# Mutations at the interface of a nanobody with lysozyme

The target was a lysozyme, an enzyme that cleaves the peptidoglycan of bacterial cell walls. Its binding site consisted of a loop rich in aromatic and small nonpolar side chains, together with residues from the neighbouring helices. The binder was a nanobody (VHH).

Target sequence: MLNFLDTSNHQGGYNPALTGADAVIVKATQGNWFVDAYCDATIQQAISADMPWGFYHFADSGSAITEAGFFLDNCLNYFGQGIPVLDWEGNQTVEWVNAFVGHVHDKTGVWPWIYANPWRFNQGGVNPNCARWVADYPDVASPTWSQAQGWDCPAADGNVVAWQFCSDGTVNGITGNVDLDLFYGDKEQWQAYARGDNGPDSGGNDGGANPDGVAVLENSAYKVTIERK

Starting nanobody sequence: QVQLVETGGGLVQPGGSLKLSCAASGSSSILEYMGWYRQAPGKQRELVATMSKDGVTYSEDSVKGRFTISRDNAKNTVYLQMNSLKPEDTAVYYCNAIEDVDEEEQYWGQGTQVTVSS

All complexes were modelled, and every binding outcome was predicted from those models rather than measured. Residues were numbered sequentially along each chain, without an antibody numbering scheme.

In the starting model, the nanobody's CDR3 covered target Trp33 and Phe34 and reached His10, while CDR2 lay along target Val35, Ala37, Tyr38 and Asp40. CDR1 and several framework residues also met the target. Each mutant was made from the current lead, initially the starting design, and compared with it.

## The CDR2 face

Mutation of binder Tyr58 to His gave a large predicted loss. The tyrosine, in CDR2, had rested against target Val35, Ala37 and Asp40, whereas the mutant could not be placed reliably on the target. Histidine has a smaller, more polar ring and may have been a poor cover for the nonpolar valine and alanine.

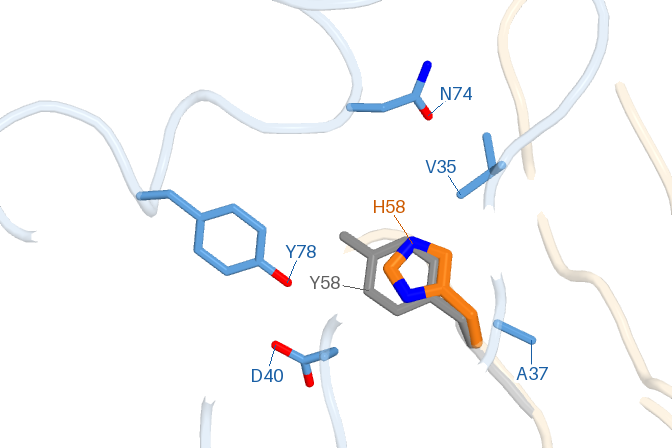
Binder Tyr58 to His, overlaid on the earlier design's pose, with the old side chain in gray, the new one in orange and target Val35, Ala37, Asp40, Asn74 and Tyr78 in blue. These views use one predicted model apiece and draw its polar contacts as dashes; the text follows the consensus of the predictions, so the two can differ.

The binder Asp54 to Tyr mutant ranked far lower than the current lead. This CDR2 aspartate had formed a hydrogen bond with target Tyr38, and no dependable binding geometry emerged after its replacement. A compact carboxylate is a good acceptor for a phenolic hydroxyl, so the loss could have reflected removal of that partner, crowding by the new ring, or both.

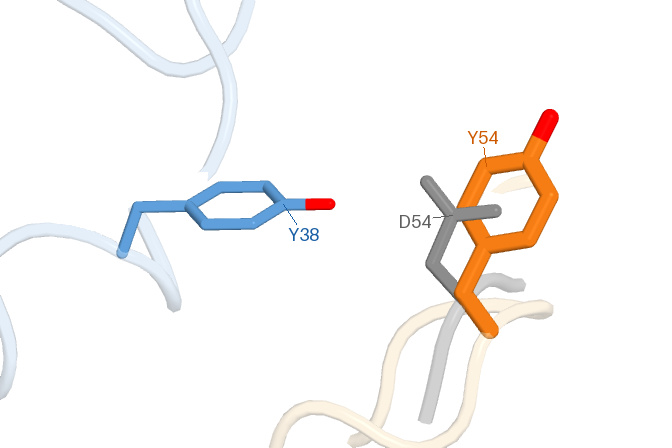
Binder Asp54 to Tyr, shown with target Tyr38.

## CDR3 and CDR2 around the target's aromatic residues

Changing binder Gln106 to Ile was predicted to improve binding, and this mutant became the current lead. Both side chains lay against target Trp33 from their position in CDR3, but isoleucine probably offered the indole ring a better hydrophobic partner than the polar amide had. In addition, binder Val101 now reached Trp33, and binder Glu32 formed a hydrogen bond with target Asn9. Part of the gain may therefore have come from adjustments elsewhere in the interface.

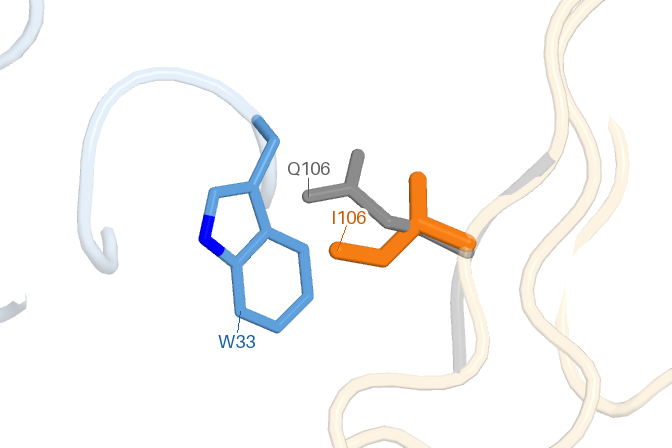
Binder Gln106 to Ile, shown with target Trp33.

Binder Thr57 to Ser produced a predicted gain and was carried forward with Ile106 in the current lead. This CDR2 residue only grazed target Ala37, before and after losing its methyl group, and the hydrogen bond from binder Glu32 to target Asn9 disappeared. The contacts did not explain the improvement.

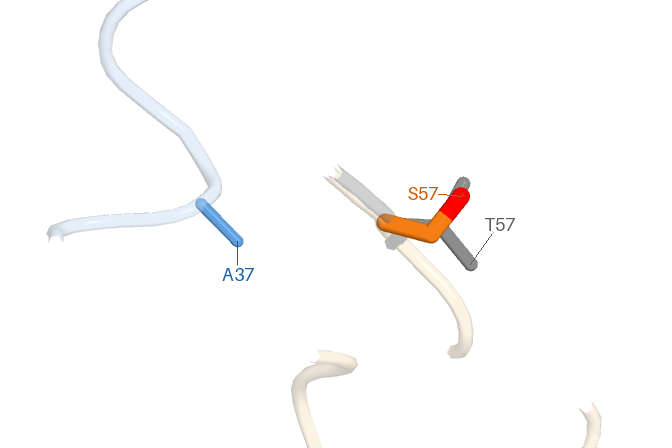
Binder Thr57 to Ser, beside target Ala37.

A mutation in CDR3, binder Val101 to Ile, was predicted to impair binding severely. Isoleucine kept the valine's contacts with target Trp33 and Phe34, and binder framework residue Tyr37 gained contact with target Phe70. No lost interaction accounted for the result, although the extra methylene may have fitted poorly against the aromatic rings.

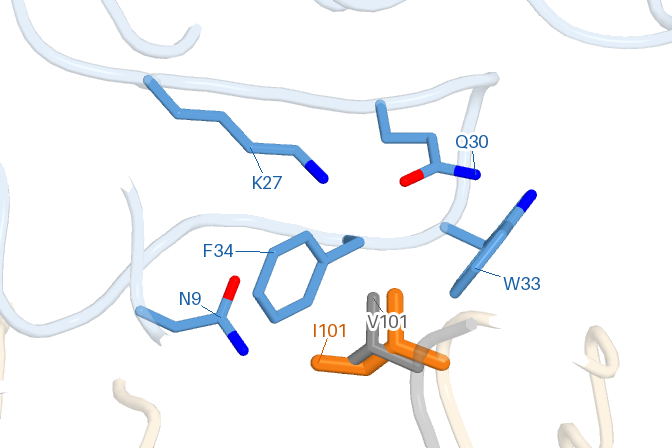
Binder Val101 to Ile, among target Asn9, Lys27, Gln30, Trp33 and Phe34.

Replacing binder Ser52 with Val led to a large predicted loss. The CDR2 serine had both touched target Tyr38 and formed a hydrogen bond with it, while the mutant's position on the target was uncertain. Valine is bulkier and lacks a hydroxyl, which suggested that this spot needed a small polar side chain.

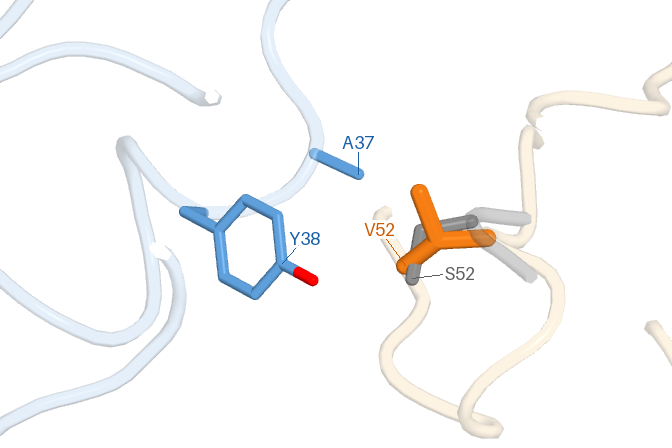
Binder Ser52 to Val, shown with target Ala37 and Tyr38.

The binder Glu104 to Gly mutant ranked far lower. The glutamate, in CDR3, had leaned on target Trp33 while sitting near the similarly negative target Asp60. Glycine removed that potential repulsion but left almost no contact with Trp33, and a gained contact between binder Tyr37 and target Phe70 did not compensate. Lost packing, perhaps with greater loop flexibility, apparently outweighed any electrostatic relief.

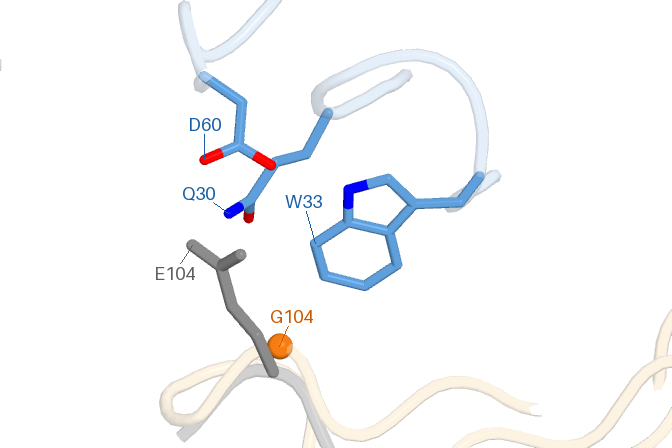
Binder Glu104 to Gly, with target Gln30, Trp33 and Asp60.

## The surface around target Ala37

Mutation of binder Tyr58 to Phe left predicted binding essentially unchanged, and the current lead kept its tyrosine. In that design, Tyr58 contacted target Val35 and Asp40; phenylalanine preserved these contacts and also met Ala37. The hydroxyl thus appeared dispensable, with the six-membered ring providing the useful surface.

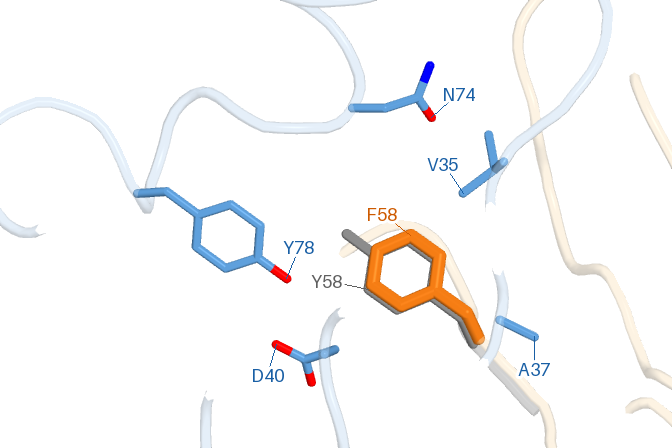
Binder Tyr58 to Phe, with target Val35, Ala37, Asp40, Asn74 and Tyr78.

Binder Val56 to Thr was predicted to impair binding. Either residue at this CDR2 position sat against target Ala37 and Tyr38. Threonine has nearly the shape of valine but exchanges a methyl for a hydroxyl, so the likely cost was a polar group in a mostly nonpolar contact.

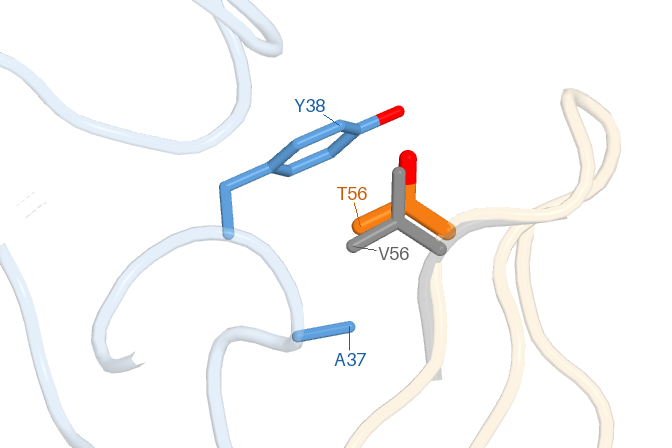
Binder Val56 to Thr, beside target Ala37 and Tyr38.

For binder Tyr33 to Val, in CDR1, the predicted loss was large. The tyrosine had spanned target Asn9, Phe34 and Ala37, linking a helix to the central loop, and the mutant yielded no trustworthy arrangement of the complex. Valine was probably too short to bridge these residues, despite being hydrophobic.

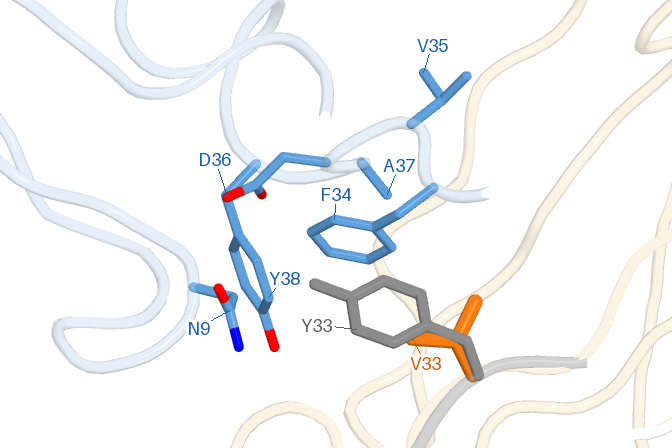
Binder Tyr33 to Val, overlaid on the earlier design's pose, with target Asn9, Phe34, Val35, Asp36, Ala37 and Tyr38.

## The His10 contact and CDR2 packing

The binder Asp102 to Asn mutant ranked lower than the current lead. Its CDR3 hydrogen bond to target His10 persisted, and binder Glu32 regained its bond to target Asn9. Because the two side chains are similar in size, the result suggested that a charged carboxylate suited the histidine better than a neutral amide did.

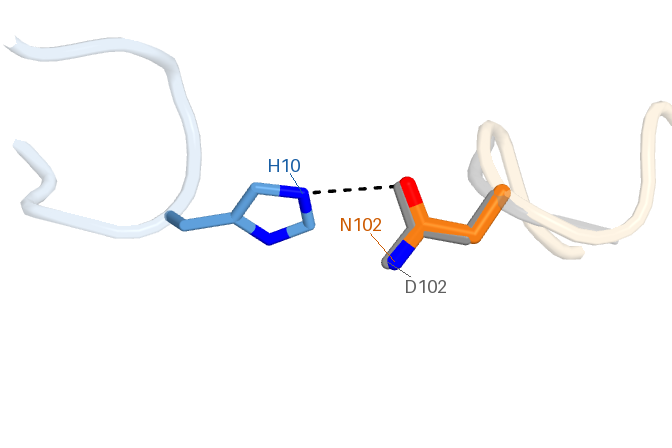
Binder Asp102 to Asn, shown with target His10.

Changing binder Tyr58 to Ser caused a large predicted loss. The ring's contacts with target Val35 and Asp40 gave way to a marginal approach to Ala37. Taken with the phenylalanine mutant, this implied that a hydroxyl could not substitute for the reach and surface of the ring.

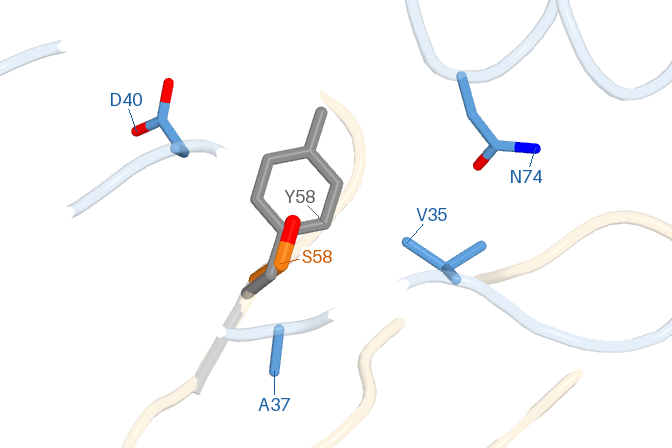
Binder Tyr58 to Ser, with target Val35, Ala37, Asp40 and Asn74.

Binder Tyr58 to His, now made in the design carrying Ser57 and Ile106, ranked far lower. Where tyrosine had covered target Val35 and Asp40, histidine again gave no reliably placed complex. The agreement between the two backgrounds suggested that aromaticity alone was insufficient, and that ring size or hydrophobicity also mattered.

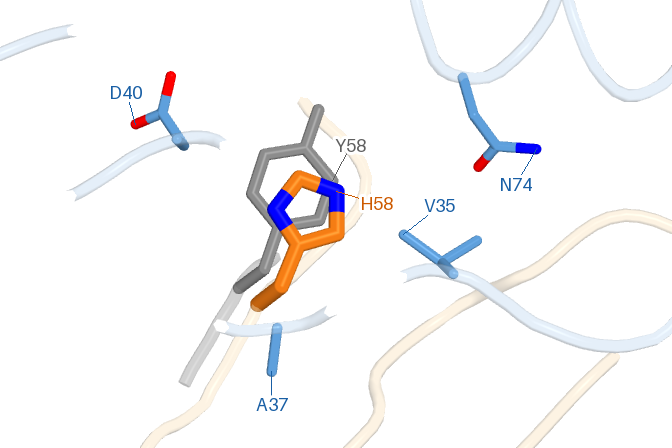
Binder Tyr58 to His, with target Val35, Ala37, Asp40 and Asn74.

Mutation of binder Val56 to Ile resulted in a predicted loss. The contacts with target Ala37 and Tyr38 remained and offered no direct explanation. Since both the more polar threonine and the larger isoleucine ranked below valine, the position seemed sensitive to size as well as polarity.

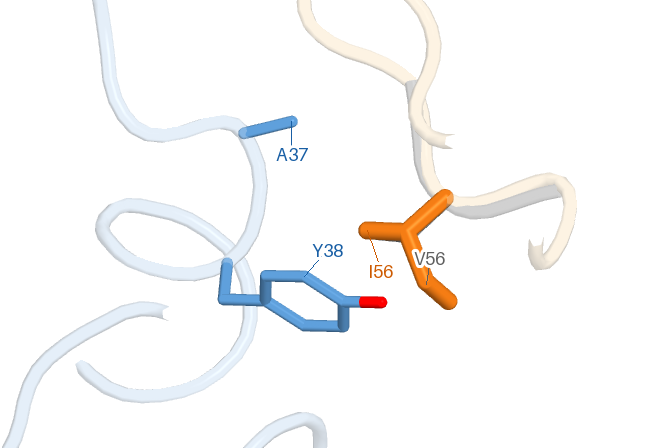
Binder Val56 to Ile, beside target Ala37 and Tyr38.

## The interface as a whole

The best design combined binder Gln106 to Ile with Thr57 to Ser. It ranked far higher than the starting nanobody, and its interface was predicted with moderate confidence.

Final nanobody sequence: QVQLVETGGGLVQPGGSLKLSCAASGSSSILEYMGWYRQAPGKQRELVATMSKDGVSYSEDSVKGRFTISRDNAKNTVYLQMNSLKPEDTAVYYCNAIEDVDEEEIYWGQGTQVTVSS

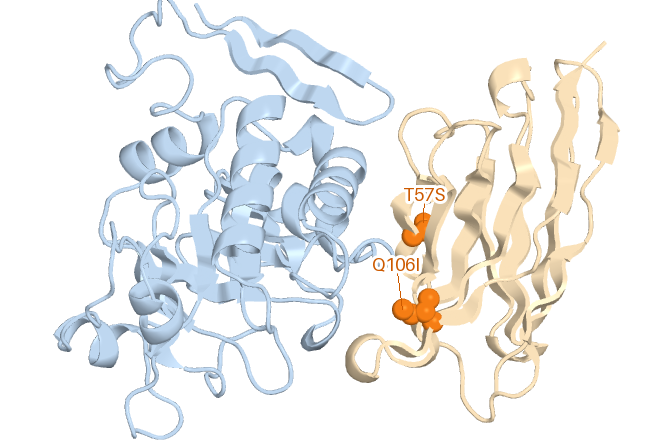
The final complex, with lysozyme in pale blue, the nanobody in pale orange and the mutated side chains, Ser57 and Ile106, as orange spheres.

The predictions favored closely fitted nonpolar cover for target Trp33 and Phe34, supplied by binder Ile98, Val101 and Ile106, with Glu104 also lying against Trp33. They favored large rings at two binder positions: tyrosine at 33, and tyrosine or phenylalanine at 58. Target Tyr38 was best served by the small hydrogen-bonding binder residues Ser52 and Asp54 alongside Val56, and target His10 by the charged binder Asp102. Serine was preferred to threonine at binder position 57 for reasons that remained unclear. The framework contacts of binder Leu47 with target Val35 and binder Asp61 with target Asn77 went untested, as did Ile98.

The models argued against adding bulk at binder positions 52, 54, 56 or 101, trimming the side chains at 33 or 104, putting histidine or serine at 58, making 56 polar, or neutralizing 102.